Q: The target is a bacterial GntR family transcriptional regulator: MDQYTEAHVFVAAIRILENQRKRPPTIEETCEMISISLEAGYALCRKLKEKGIVRTVEGNFGVKLFVEDHLRIEELPRGEKKNDLAQELAEFQKKQQNKNKKVEAIQEELARKRHAKFAEIEAKLKKELLKK

The starting antibody Fv is: VH: EVQLQESGPSLVKPSQTLSLTCSVTGDSITSGSWSWIRKFPGNKLEYMGYISSFGKTYYHPSLKSRISITRDTSKNQHYLQLSSVTTEDTATYYCANFLGSYWGEGTLVTVSA VL: DIVLTQSPATLSVTPGDSVSLSCRASQSVEDFVHWYQQKSHESPRLLIKYASTLASGIPSRFSGSGSGTDFTLSINSVETEDFGMYFCQQQWFSPKTFGGGTKLEIK

Co-folded model of the target and the binder:
Amino acid sequence: MDQYTEAHVFVAAIRILENQRKRPPTIEETCEMISISLEAGYALCRKLKEKGIVRTVEGNFGVKLFVEDHLRIEELPRGEKKNDLAQELAEFQKKQQNKNKKVEAIQEELARKRHAKFAEIEAKLKKELLKK
Amino acid sequence: EVQLQESGPSLVKPSQTLSLTCSVTGDSITSGSWSWIRKFPGNKLEYMGYISSFGKTYYHPSLKSRISITRDTSKNQHYLQLSSVTTEDTATYYCANFLGSYWGEGTLVTVSA
Amino acid sequence: DIVLTQSPATLSVTPGDSVSLSCRASQSVEDFVHWYQQKSHESPRLLIKYASTLASGIPSRFSGSGSGTDFTLSINSVETEDFGMYFCQQQWFSPKTFGGGTKLEIK
């Protein structure tokens, strides 16, 4: 499971538990829901906290979890050489960006051609006015 | 204010089962996860395993076939059972919370014939 | 299992000296290393959590640093009450593992 998917699962667990319990869940509750060890949960939580995705409040026996900014999950790597949808989406997005860049380049070239043509017309007009 | 205290026999014969109790006061054991750690002669520490606030257990792979950590939430106690002990299991046994901020006083268990 | 190698095994110092204790992990454990002190006839006491965060009630002469595989516990101006055993412990991988310890002794 890549970091991107892992983060979404963790955040989903926080949101579900918060809705059900009407309070922020603990890291232990979250680990239980997604069936991971406490070691794995604390490790994942640290990664997500550093990325600004979750926020924590420490207590005597554990850590309470809050979703800080789920949109930052988009910044996480989607596994390499893995047969997953994230890689295919990233490749699609790159292709779309390249197409957009091509369109922008064409539009810029056309704008330059228009300016050159207007400059040519302007020079002709100035030349005609000087004859007079 | 949270306090942990180990109790149980100090002498166990080889091949028997070592049984220890950790009594917790000052908070409910369902509020945290609880670990057993032992210290061998020679000052070597081994993390044996823990029981989560939901009762799920995680054990050191080398002990997996012999260890059982359980709890009784009504007594606010958790327990260690280690079967088929040998003299190599002689150690001081500690209970602690998962994060390691609270420790019991420890209890020496000697395994000898 | 992740092996934590502590060095030196024994460190003899005079009160007032500043010392550093090393803990090396067999693979990266990020900053999920904790340091414990255990004096004779006492339970372990948490000194440093997550490589560099001082635990509650611990004197500021203790500090920690490191990440990945190399970690250091530093004691600035050792006091007589500081002698005893020092252990590092990793919490990144299951099972949690401890280092072999460094004995800090006077003289």

A: Every structure and every statement about binding here comes from a computed prediction, not a measurement.

Q: Numbering each chain sequentially, what does heavy S52T do?

A: The design is predicted to bind better. In CDR-H2, serine has no lasting contact with the target, whereas threonine rests against target L38, probably through its extra methyl group. This becomes the working design.

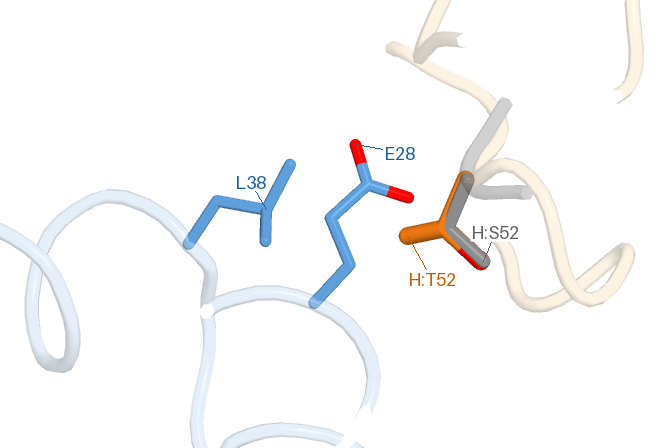
Heavy S52T, with the old side chain gray, the new one orange, and target E28 and L38 blue. Each close-up shows one of several predicted models, with close polar atoms joined by dashes; the description keeps to bonds found in a majority of the models.

Q: What about adding light F32Y in CDR-L1?

A: The modelled interaction gets weaker. Phenylalanine lies against target Y42, A43 and R46. Tyrosine adds a hydrogen bond to the A43 backbone but leaves Y42. Elsewhere, contacts form with target N60 and F61 while others with E28, L38 and K47 disappear, suggesting that accommodating the hydroxyl shifts the interface. Phenylalanine stays.

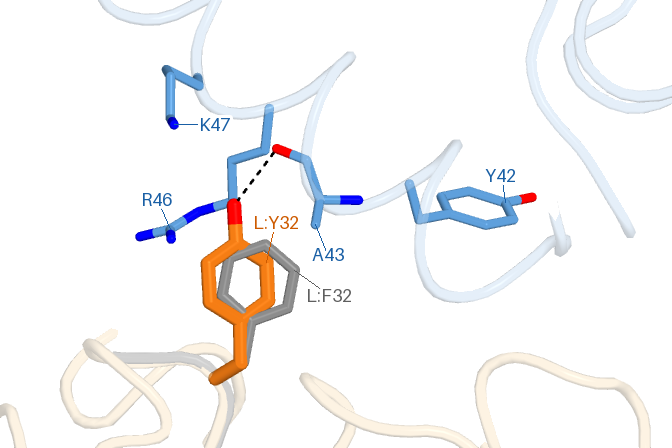
Light F32Y beside target Y42, A43, R46 and K47.

Q: And heavy K56F in CDR-H2?

A: It is predicted to bind worse and is dropped. Lysine only grazes target E32 and S35. Phenylalanine settles against E32, but heavy S53 loses its hydrogen bond to target E28. A positive charge may suit this acidic patch better than a ring.

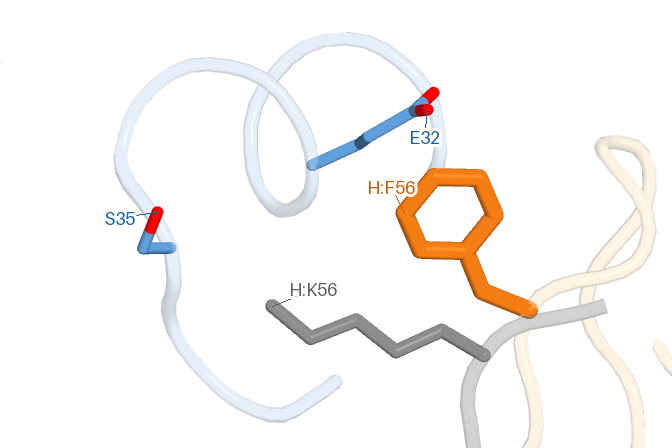
Heavy K56F near target E32 and S35.

Q: How does heavy F98L fare in CDR-H3?

A: The modelled interaction gets far weaker. Phenylalanine spans target L38, E39 and Y42, and with leucine the binder cannot be placed reliably. The broad ring, which is retained, probably fills space that leucine cannot.

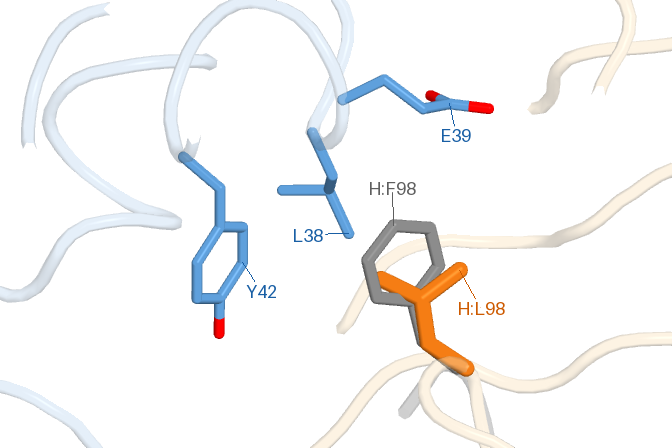
Heavy F98L with target L38, E39 and Y42.

Q: What happens with heavy G32L and light K96N together?

A: The pair is predicted to bind worse, so neither is kept. In CDR-H1, glycine skims target E28, while leucine reaches target F61, as does heavy Y102. In CDR-L3, asparagine turns lysine's faint contact with target E39 into a hydrogen bond. These gains do not explain the decline, and neither mutation can be singled out.

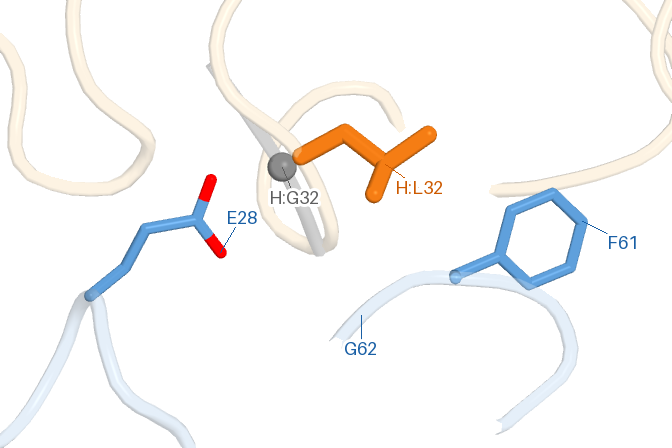
Heavy G32L near target E28, F61 and G62.

Q: What about heavy F54L in CDR-H2?

A: The modelled interaction gets stronger, and leucine joins the working design. Phenylalanine contacts target E28, E29 and E32; leucine keeps the latter two. Heavy Y102 picks up target F61, though heavy S53 loses its hydrogen bond to E28. The smaller side chain may fit this helix more comfortably.

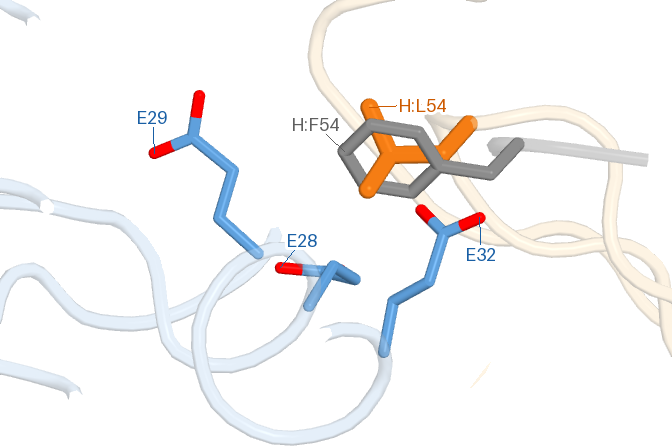
Heavy F54L beside target E28, E29 and E32.

Q: And light Q91V in CDR-L3?

A: That design is predicted to bind worse, so glutamine stays. It brushes target E39 and Y42, while valine brushes only E39. Other binder residues gain contacts with target E28, E32 and N60 but lose some with L38, Y42 and F61. Glutamine may therefore help position its neighbours.

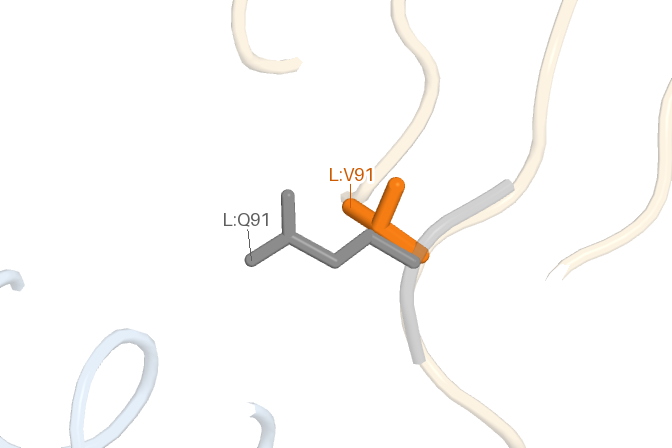
Light Q91V, with no target residue close enough to draw.

Q: What does heavy L99K do in CDR-H3?

A: It is predicted to bind much worse and is discarded. Leucine sits against target Y42, whereas lysine yields no dependable model of the complex. Burying a charge beside that ring is probably costly.

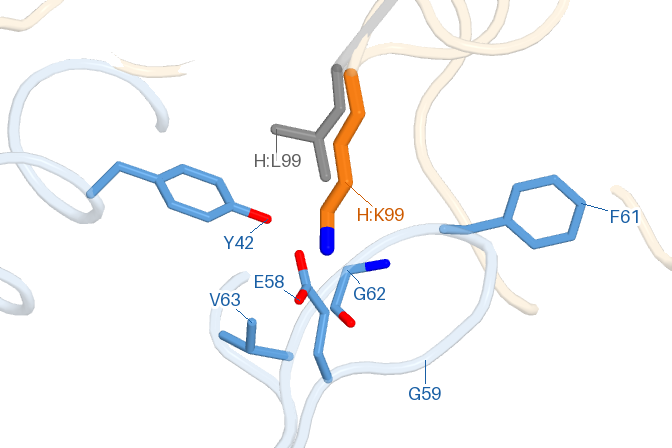
Heavy L99K near target Y42, E58 and F61.

Q: How about light Q91K?

A: The modelled interaction gets much weaker. Glutamine's slight contacts with target E39 and Y42 give way to an uncertain binding arrangement. Despite the nearby glutamate, lysine may be too long or too highly charged for this space. Glutamine remains.

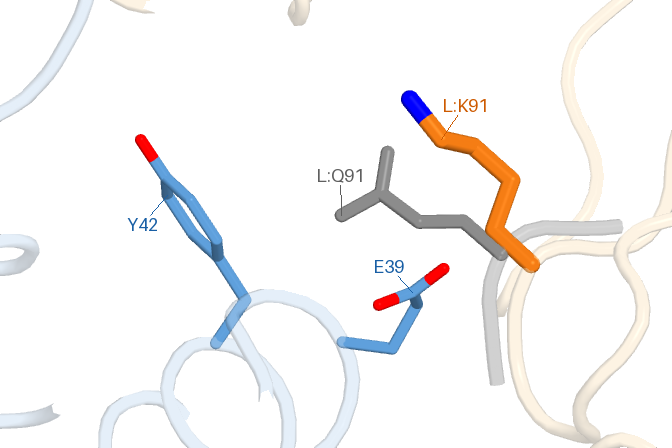
Light Q91K with target E39 and Y42.

Q: And heavy L54D?

A: With aspartate, the design is predicted to bind far worse. Leucine rests on target E29 and E32, but the mutant finds no convincing position, plausibly because those glutamates repel another negative charge. Leucine is kept.

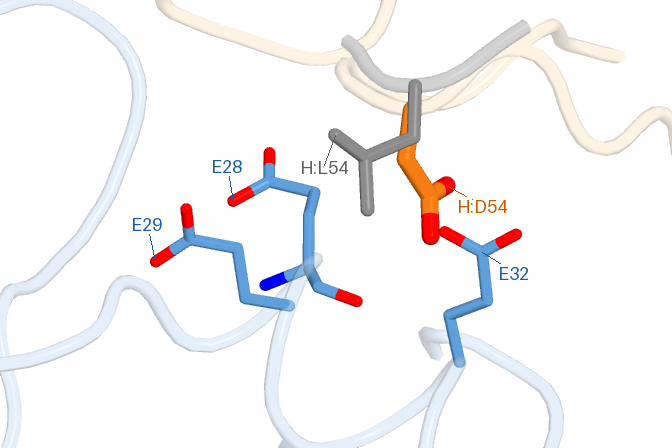
Heavy L54D near target E28, E29 and E32.

Q: What if heavy F98L comes with light K96F?

A: The modelled interaction gets far weaker, and both are set aside. Heavy F98 covers target L38, E39 and Y42, and light K96 grazes E39, but their replacements cannot be located with confidence. Since F98L is very damaging alone, the effect of K96F is unclear.

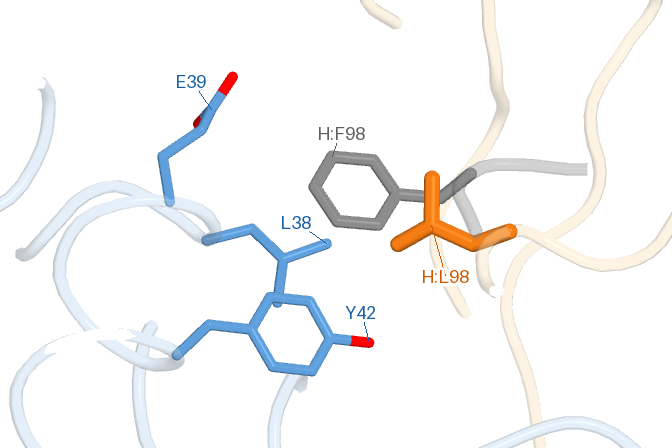
Heavy F98L beside target L38, E39 and Y42.

Q: How does heavy S33W fare in CDR-H1?

A: This design is predicted to bind much worse. Serine hydrogen-bonds to target E28, and tryptophan leaves the complex poorly defined. It removes the hydroxyl and probably crowds a tight site, so serine stays.

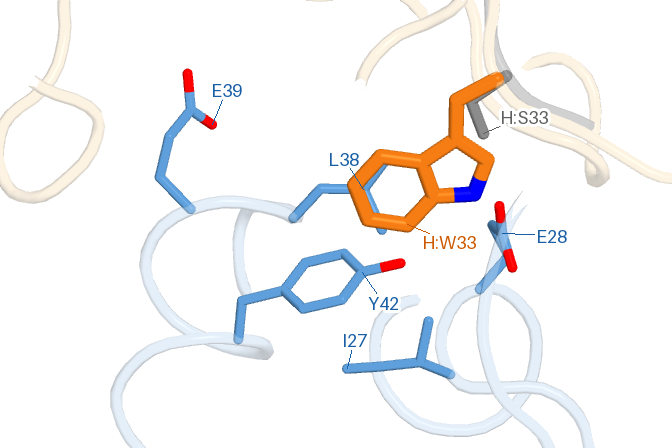
Heavy S33W among target E28, L38, E39 and Y42.

Q: What about heavy Y50D in CDR-H2?

A: The modelled interaction weakens sharply, so tyrosine is retained. It lies against target L38 and E39, hydrogen-bonding to the L38 backbone and to E39. Aspartate gives no trustworthy placement; it is likely too short, and E39 may repel it.

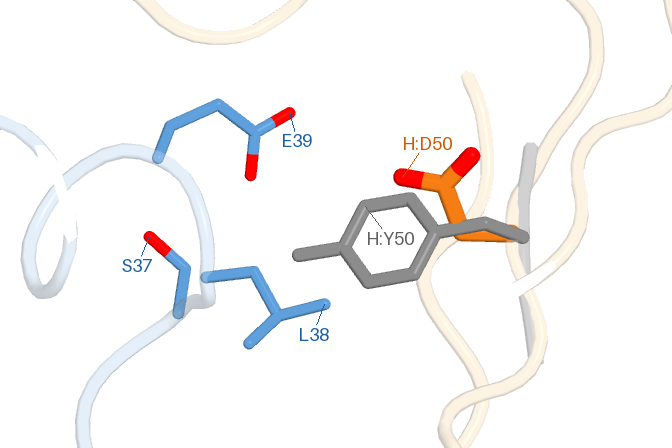
Heavy Y50D with target S37, L38 and E39.

Q: And heavy S101R together with light D31Y?

A: The pair is predicted to bind better, and both enter the working design. In CDR-H3, serine skims target N60 and arginine skims G59. In CDR-L1, aspartate's salt bridge to target R46 gives way to a tyrosine that lies against R46 and hydrogen-bonds to target E50.

Elsewhere, heavy K56 forms a salt bridge with target E32, and heavy V24 and L54 reach target F61 and E28. Heavy S31, heavy T52 and light F32 loosen from target F61, L38 and Y42, respectively. Tyrosine's contacts look useful, but the gain cannot be assigned to either mutation alone.

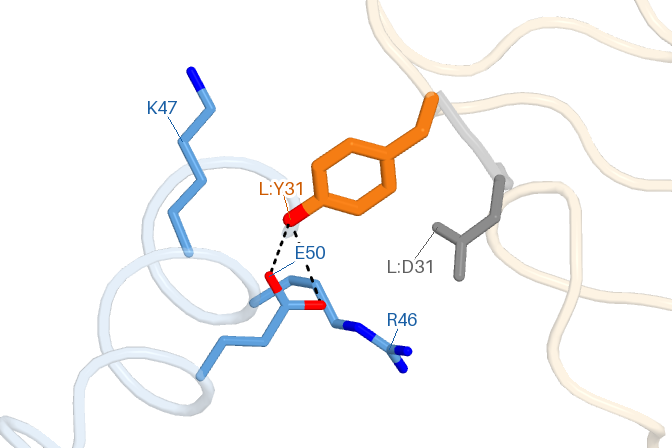
Light D31Y beside target R46, K47 and E50.

Q: What does heavy S31Y do in CDR-H1?

A: The modelled interaction gets weaker, and serine is kept. Serine only brushes target F61 and G62, and tyrosine only brushes E28 and G62, while heavy L54 loses target E28. The added bulk seems to disturb the fit without gaining a firm contact.

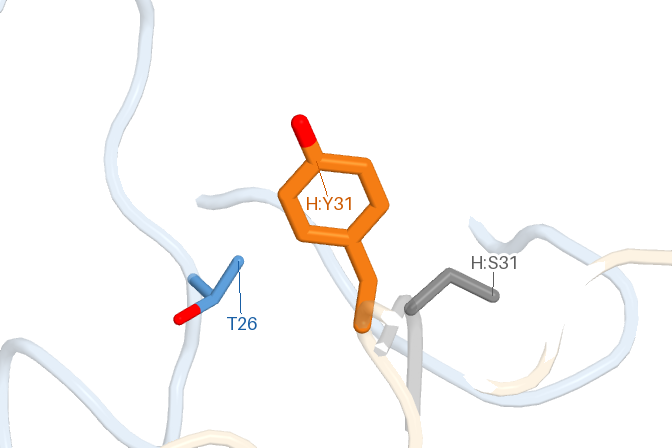
Heavy S31Y near target T26.

Q: How about heavy D27N with heavy L99N?

A: Together they are predicted to bind far worse, and neither is carried forward. In CDR-H1, heavy N27 keeps aspartate's contact with target F61 but loses its hydrogen bond to N60. Heavy N99 hardly reaches target Y42, where leucine sits snugly. Other contacts shift around target S37, R46 and F61. Given L99K, losing the nonpolar leucine is a plausible cause, though D27N may contribute.

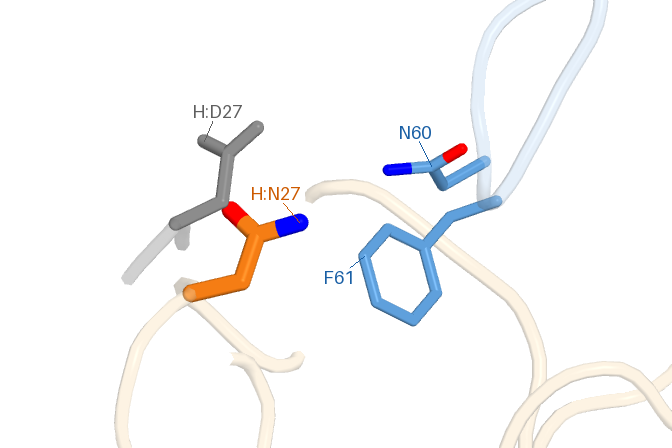
Heavy D27N with target N60 and F61.

Q: And heavy F98L with light T53S?

A: The modelled interaction gets much weaker, so both are dropped. In the working design, heavy F98 meets target L38, E39 and Y42, and light T53 in CDR-L2 hydrogen-bonds to target R46. The mutant's placement is too uncertain to read contacts from. F98L could account for the decline, leaving serine's effect unknown.

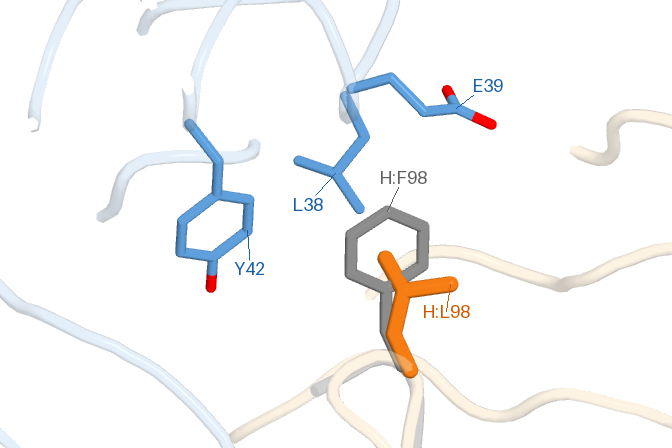
Heavy F98L near target L38, E39 and Y42.

Q: Which design comes out best overall?

A: The one carrying heavy S52T, F54L and S101R with light D31Y. It is predicted to bind far better than the start, with a confidently modelled interface: VH: EVQLQESGPSLVKPSQTLSLTCSVTGDSITSGSWSWIRKFPGNKLEYMGYITSLGKTYYHPSLKSRISITRDTSKNQHYLQLSSVTTEDTATYYCANFLGRYWGEGTLVTVSA VL: DIVLTQSPATLSVTPGDSVSLSCRASQSVEYFVHWYQQKSHESPRLLIKYASTLASGIPSRFSGSGSGTDFTLSINSVETEDFGMYFCQQQWFSPKTFGGGTKLEIK

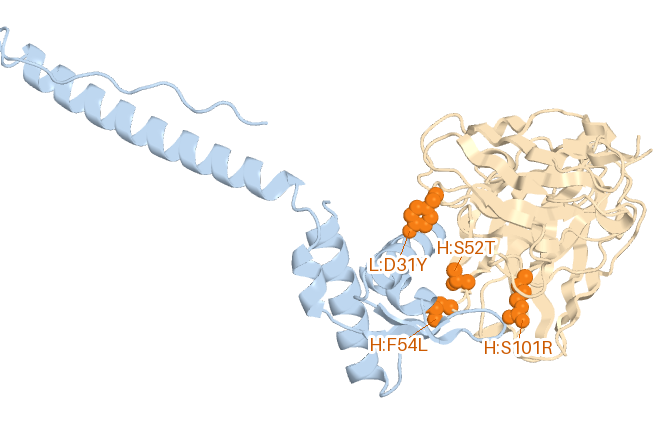
The final complex, with the target pale blue, the binder pale orange and the side chains that differ from the start as orange spheres.

Q: What does this target want from a binder?

A: The predictions favor aromatic rings at heavy Y50 and F98 and nonpolar heavy L99, together covering target L38, E39 and Y42. Along the target's acidic E28, E29 and E32, they favor a small hydrogen-bond donor at heavy 33, leucine at heavy 54 and lysine at heavy 56, with threonine nearby at heavy 52.

Light Y31, F32 and W92 lay rings along the target helix from A43 to E50, although Y31 is supported only alongside heavy R101. Heavy V2, V24, D27, W34 and Y102 surround target F61.

The predictions argue against aspartate facing the glutamates, extra bulk at heavy 31 or 33, leucine at heavy 98, polar residues at heavy 99, and valine or lysine replacing light Q91. They favor preserving the overall fit, since a new hydrogen bond, as with light F32Y, can still accompany weaker modelled binding.